# Tuning a minibinder against a DUF5659 domain protein

The target, a DUF5659 domain-containing protein from the Microgenomates group: MRMQNQYKTSDFQLASFLFANGIRLTEISFISSKRAEFTFEAPDYLDSLIQDFWNDRPSIGPLSLFSAQKSLKHRLYEYEYQNTKP

The starting minibinder, 89 residues long: FLGDQGDELIRAFRRILRSLRRRARSRSAERRIRRIERMVRDFKRAYLANKDILEDDEVPIEEQMRVSDALDDMAERILIDMERLERDL

Predicted structure:
Amino acid sequence: MRMQNQYKTSDFQLASFLFANGIRLTEISFISSKRAEFTFEAPDYLDSLIQDFWNDRPSIGPLSLFSAQKSLKHRLYEYEYQNTKP
Amino acid sequence: FLGDQGDELIRAFRRILRSLRRRARSRSAERRIRRIERMVRDFKRAYLANKDILEDDEVPIEEQMRVSDALDDMAERILIDMERLERDL
Repeated sequence: MRMQNQYKTSDFQLASFLFANGIRLTEISFISSKRAEFTFEAPDYLDSLIQDFWNDRPSIGPLSLFSAQKSLKHRLYEYEYQNTKP
Repeated sequence: FLGDQGDELIRAFRRILRSLRRRARSRSAERRIRRIERMVRDFKRAYLANKDILEDDEVPIEEQMRVSDALDDMAERILIDMERLERDL
């Protein structure tokens, strides 16, 4: 059973897809060194959107997905940098 | 960091190239496809040469991000060129 109003995933490709589709990212947490878990708000249509991703029917083009991936990588960098500063 | 993205990008590039090749019917489109194919080969070479840096926990994060950004710039140019060609077909 999914936690109400939240969806968590460690799958970077899925997280990038959700981010590109405008799903609000509320938290990034480290599970271990260099491995992160992404927490998103879970609107009513989230399950349908996740099914689209797994069925290779993305609602966005590859450039938009790539831009979202770049954004998430920089958010991970900021988190990693803050946690490893002397 | 997320160095395993390169394999997924290469698979995506190959999928998009197959679609473009099926639709290309002019010498101009064929030349543009060959240019994009060279760019993809260059990206794959650069990615494989730097994959260990991206996956190595001992590499400072600033260096990993410089490498990641350089690879992302190459990938973005490929995607832009693919999108422009797709519009012209």

The target site was mostly helical, with aromatic and aliphatic side chains (F12, L63, F66, Y77) among polar ones (Q13, K70, K73), and strands and loops around K34. The starting binder, the first incumbent, had no reliable pose there. All structures and outcomes below were computed, and none was confirmed by experiment.

Every swap was made on the binder, and each mutant was built from and compared with the incumbent, the best design so far.

## 1. F1E+E83L

F1, at the binder's N-terminus, became acidic, and E83 in helix 3 became hydrophobic. Neither had assignable contacts. Predicted affinity declined from the incumbent's. The mutant also lacked a reliable pose, leaving no structural explanation.

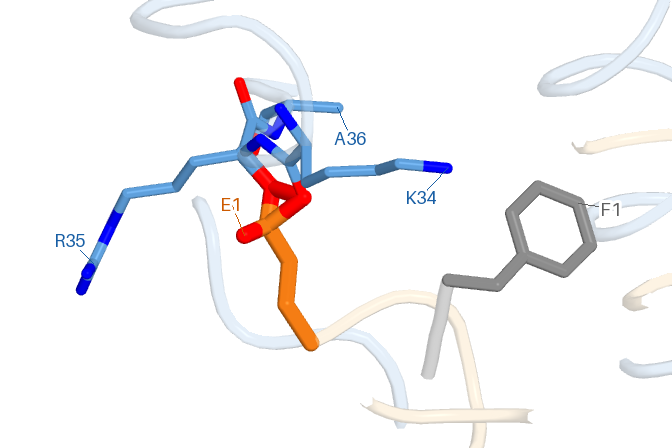
F1E near target K34, R35 and A36, with the old binder overlaid on the new pose (old side chain gray, new orange, target residues blue). The close-ups each come from a single predicted structure, whose polar contacts are dashed; some don't hold up in repeat predictions, and the text doesn't count them.

## 2. Q5D+M65Q

Q5 in the N-terminal loop took on a negative charge, and M65 in helix 3 turned polar. Their original partners were unknown. Modelled binding deteriorated. The binder still had no settled placement, so contacts could not say why.

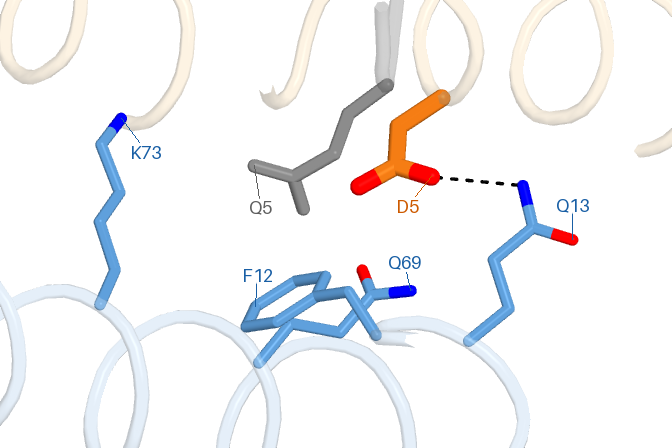
Q5D with target F12, Q13, Q69 and K73.

## 3. E76G+I80G

Two helix 3 residues, neither with defined contacts yet, lost their side chains. Predicted binding seemed weaker than the incumbent's. No dependable pose emerged, though glycine's flexibility may have destabilized the helix.

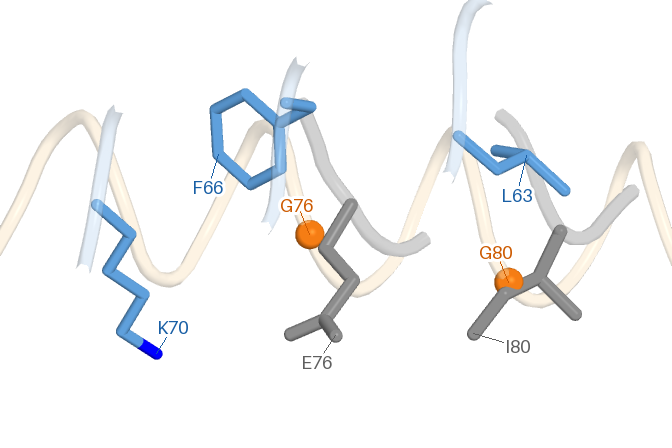
E76G+I80G with target L63, F66 and K70.

## 4. E8G+M65E

These swaps removed an acid from helix 1 and added one to helix 3, again at positions without known partners. Computed binding went up sharply, and this mutant became the incumbent.

A pose now emerged, with E65 hydrogen-bonding to target H74 and lying against Y77. G8 made no consistent contact. The glutamate may have anchored helix 3, or losing E8 may have cleared an obstruction; the pair could not be separated.

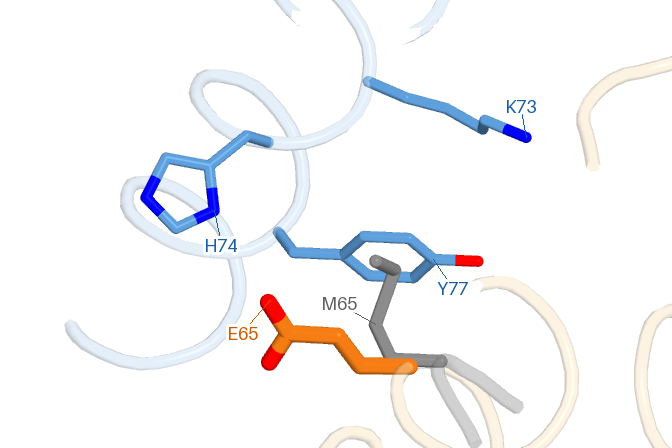
M65E with target K73, H74 and Y77.

## 5. F1D+A75I

F1 had grazed target Y77, while A75 in helix 3 rested against target F66. The predicted effect was a large reduction in binding, and the pose became unreliable. A bulky, branched isoleucine might have crowded F66, although the terminal acid could also have contributed.

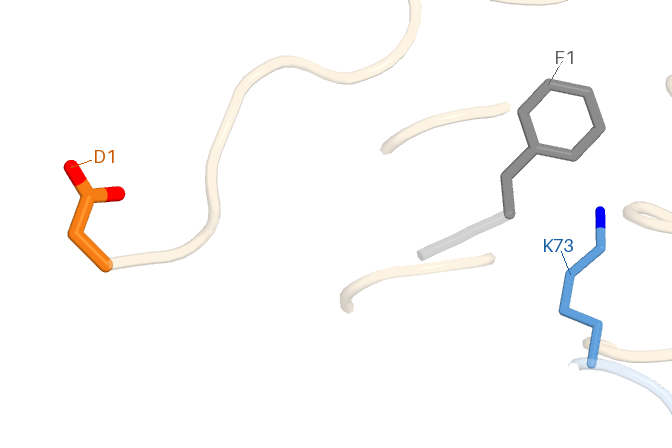
F1D near target K73, with the mutant overlaid on the earlier pose.

## 6. D72Y+I80Q

In helix 3, D72 had formed a salt bridge with target K73 and touched F66 and K70; I80 had leaned on target L63. Engagement was predicted to be severely impaired. No trustworthy pose survived, plausibly because a charge pair and a hydrophobic contact were sacrificed together.

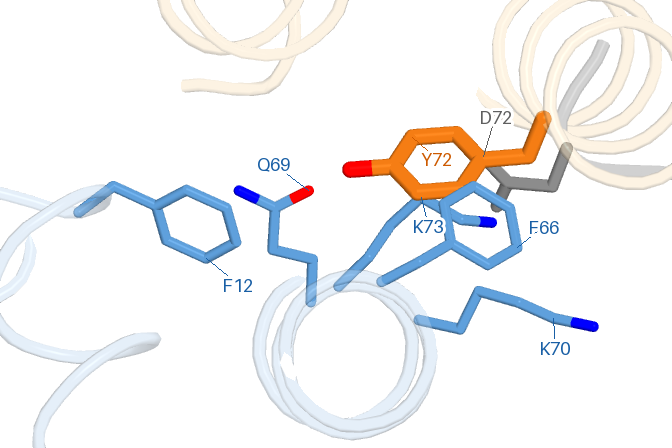
D72Y with target F12, F66, Q69, K70 and K73.

## 7. Q64L+S68Q

Also in helix 3, Q64 had brushed target K34 and Y77, and S68 had hydrogen-bonded to target K73 while touching Y77. Predicted affinity fell steeply.

L64 only grazed Y77. Q68 stayed against Y77 but lost the K73 bond, suggesting that glutamine was too long for this spot. A new hydrogen bond from binder E65 to target Y81 did not compensate.

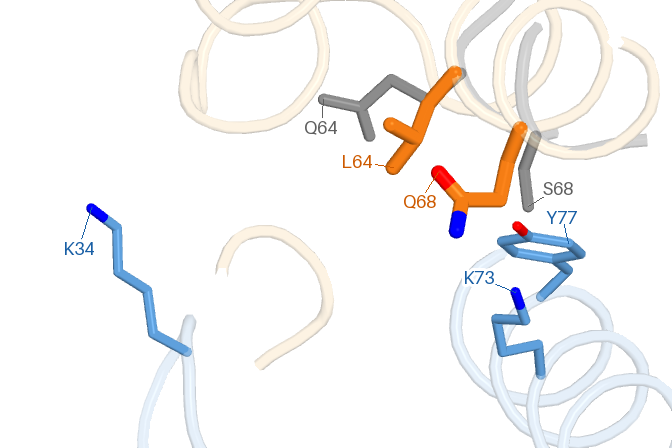
Q64L+S68Q with target K34, K73 and Y77.

## 8. L9F+S68N

L9 in helix 1 had contacted target F66, and S68 had bonded to target K73 beside Y77. Modelled binding worsened.

F9 still met F66, and N68 kept the hydrogen bond, so retaining that bond was not enough. Binder D72 lost its packing against target K70, hinting that the added bulk disturbed the fit.

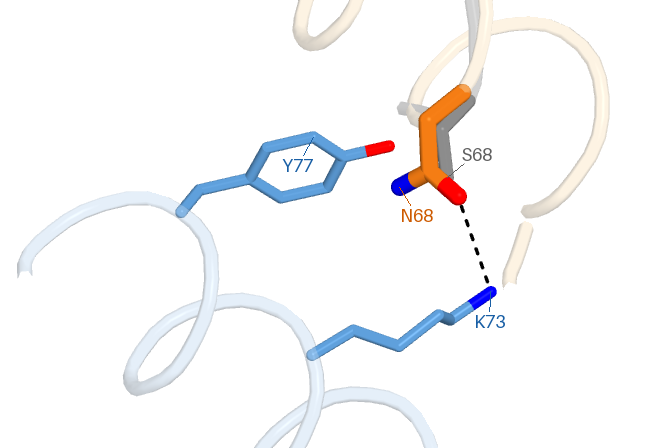
S68N with target K73 and Y77.

## 9. L54Y

L54 in helix 2 had made only glancing contact with target Y77. The tyrosine mutant's predicted binding was below the incumbent's.

Y54 made a backbone hydrogen bond to target K34, and binder Q64 and E65 gained bonds to target Y77 and Y81. These additions did not explain the decline: more contacts need not mean a better design.

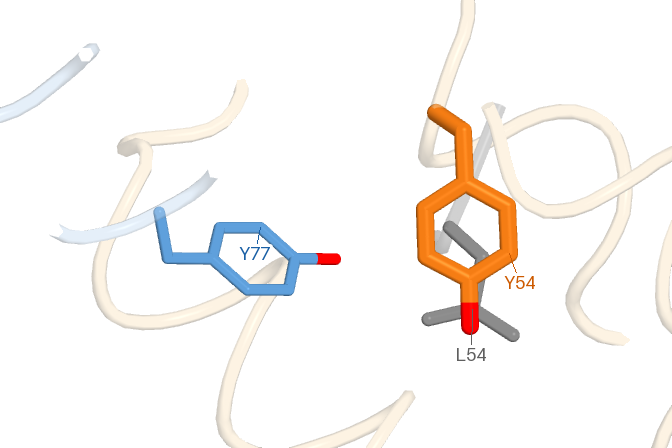
L54Y with target Y77.

## 10. A12T+L79F

A12 in helix 1 had no regular partner, while L79 in helix 3 sat against target L63 and F66. Computed binding rose, making this the incumbent.

The pose shifted. T12 hydrogen-bonded to target Q13, F79 lay against target P62 and F66, and binder R15 reached target D56. Both swaps made chemical sense, pairing a hydroxyl with an amide and a ring with a hydrophobic patch, but neither was tested alone.

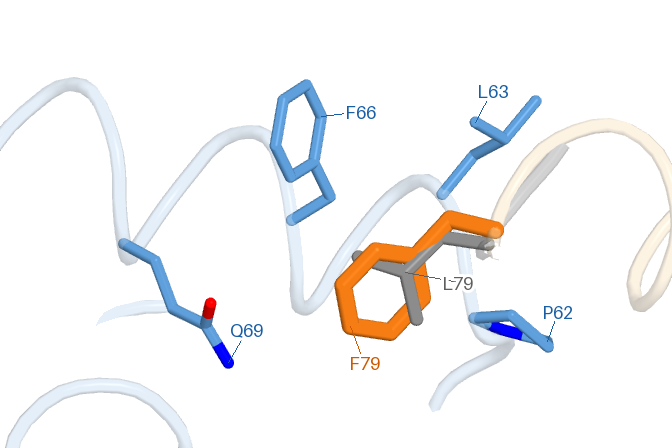
L79F with target P62, L63, F66 and Q69, the old binder overlaid on the new pose.

## 11. F1P

F1 now rested on target K73 and made a backbone hydrogen bond to Y77. The modelled effect of proline was a reduction in binding.

P1 merely brushed target K34 and R35, and the binder's G3–K34 backbone bond, T12–Q13 bond and R15–D56 contact disappeared. In this sequence, the terminus apparently depended on F1 for its placement.

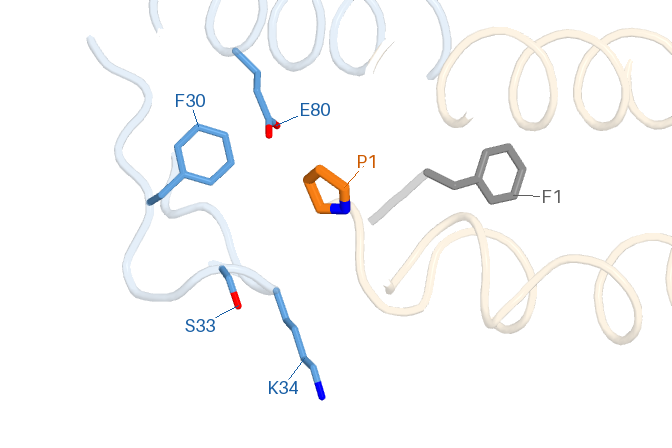
F1P with target F30, S33, K34 and E80, the old binder overlaid on the new pose.

## 12. Q5D+L20H

Q5 had touched target F12; L20 in helix 1 had no steady partner. Engagement was predicted to be enhanced, and the mutant took over as incumbent.

D5 kept F12 and added a hydrogen bond to target Q13, while binder L2 settled against target F30 and R35. H20 remained without a partner, though an indirect contribution was possible. Q5D had lost in mutant 2, but with a different companion swap and no established pose.

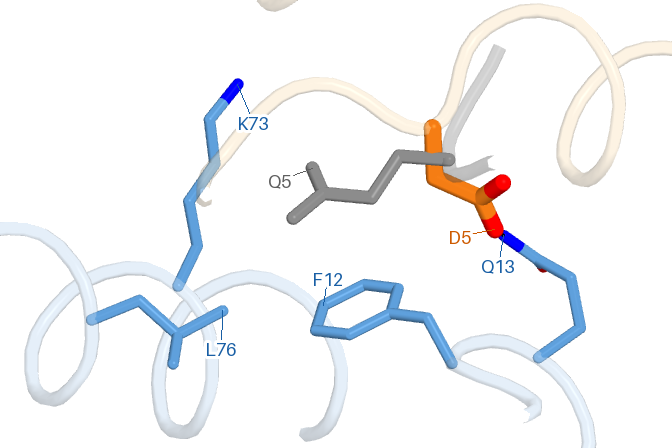
Q5D with target F12, Q13, K73 and L76.

## 13. L9P

L9 was by now only skimming target Q13 and Q69. Predicted affinity declined.

P9 skimmed the same pair, but binder D5 lost target F12 and Q13, and binder L2 lost target R35. Proline, which cannot donate a backbone hydrogen bond, may have distorted helix 1 and displaced the preceding loop.

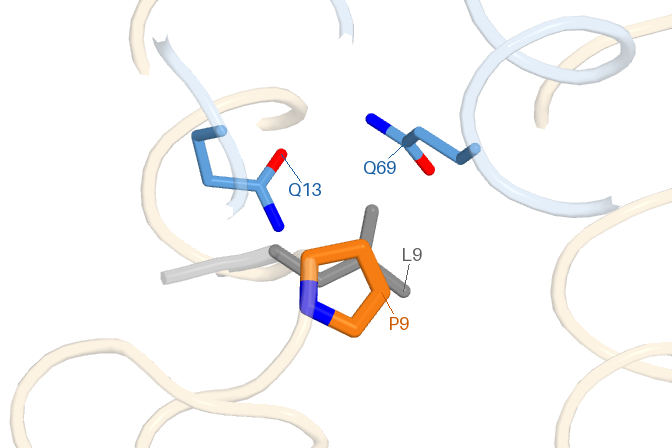
L9P with target Q13 and Q69.

## 14. G8Y+S68V

G8 had lightly touched target Q13, and S68 still hydrogen-bonded to target K73. Modelled binding deteriorated badly.

Y8 pressed against target F12, Q69 and K73 and made a backbone bond to Q13, but the pose moved and binder F1 and L2 lost contacts. V68, lacking a hydroxyl, had no steady partner. Crowding at position 8, the missing serine bond, or both could have been responsible.

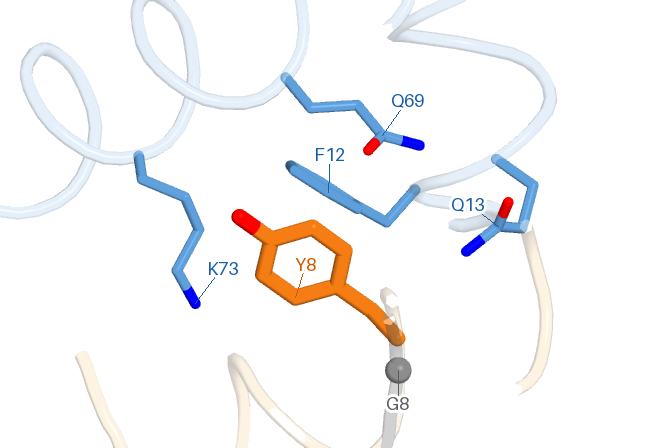
G8Y with target F12, Q13, Q69 and K73, the old binder overlaid on the new pose.

## 15. D5S+E83K

D5 had engaged target F12 and Q13. E83 had lain against target P62 and L63, hydrogen-bonding to the L63 backbone. Predicted binding was far weaker than the incumbent's.

The pose changed, S5 lost steady contact, and K83 scarcely reached L63. Lysine cannot accept a hydrogen bond as glutamate does, so the pair probably loosened two separate anchors.

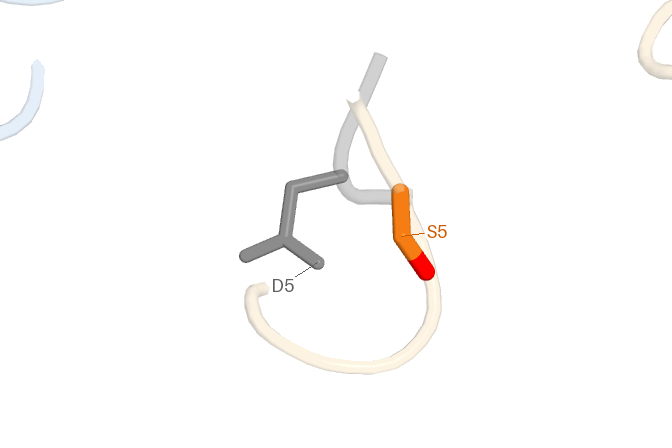
D5S, with the old binder overlaid on the new pose and no target residue close enough to draw.

## 16. F1P

In the current incumbent, F1 lay against target Y77 and E80. Computed binding went up, and the proline was carried forward.

P1 stayed on Y77, and binder R15 gained target W54, although binder D5 came near the like-charged target D11. The same swap had lost in mutant 11. Since only Q5D+L20H separated the two backgrounds, those changes may have held the loop well enough to make the phenylalanine dispensable.

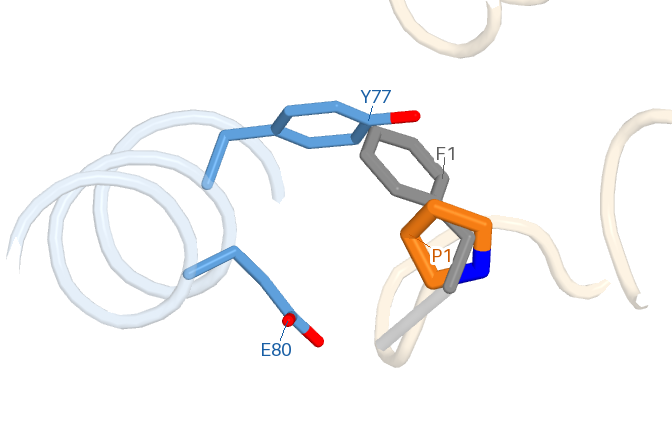
F1P with target Y77 and E80.

## 17. L9Y+E76R

L9 had grazed target Q13 and Q69, and E76 in helix 3 had rested on target F66. The predicted effect was a large reduction in binding.

Y9 met Q69 and R76 kept F66, but binder L2 lost target R35 and binder D4 lost its bond to target Y77. Tyrosine may have displaced the loop, or arginine may have suited the nearby target lysines poorly.

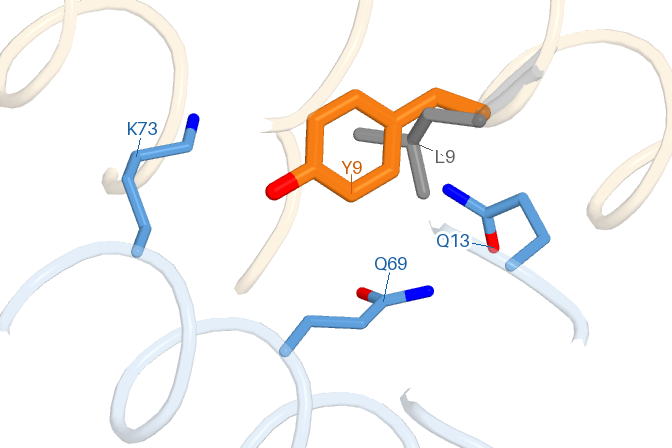
L9Y with target Q13, Q69 and K73.

## The resulting design

Mutant 16 was best overall, with a confident modelled interface and far better predicted binding than the start. It carried F1P+Q5D+E8G+A12T+L20H+M65E+L79F.

Its sequence: PLGDDGDGLIRTFRRILRSHRRRARSRSAERRIRRIERMVRDFKRAYLANKDILEDDEVPIEEQERVSDALDDMAERIFIDMERLERDL

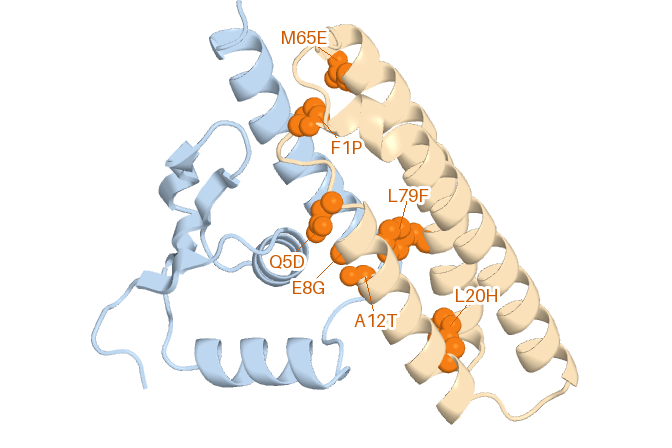
The whole final complex, with the target pale blue, the binder pale orange and side chains differing from the start as orange spheres.

## What this target wants

The predictions favored a binder whose helix 3 matched three neighboring surfaces. Hydrophobic F79, I80 and M82 covered target P62, L63 and F66, with E83 bonding to the L63 backbone. Acidic D72 paired with target K70 and K73, supported by a small hydroxyl at S68. I61 and E65 lay against target Y77 and Y81.

At the binder's N-terminal end, the models favored P1 on target Y77 once Q5D+L20H was present, hydrophobic L2 against target F30 and L76, and acidic D4 beside target K73. D5 and T12 supplied hydrogen bonds to target Q13, while basic R15 and R18 paired with target D56.

The predictions disfavored replacing binder S68, L9 or L54 with the residues tried, adding bulk at positions 8 or 75, and removing the acids at 72, 76 or 83. Most of those lessons came from paired swaps and remain tentative, and even a single swap could reverse its predicted effect when the surrounding sequence changed.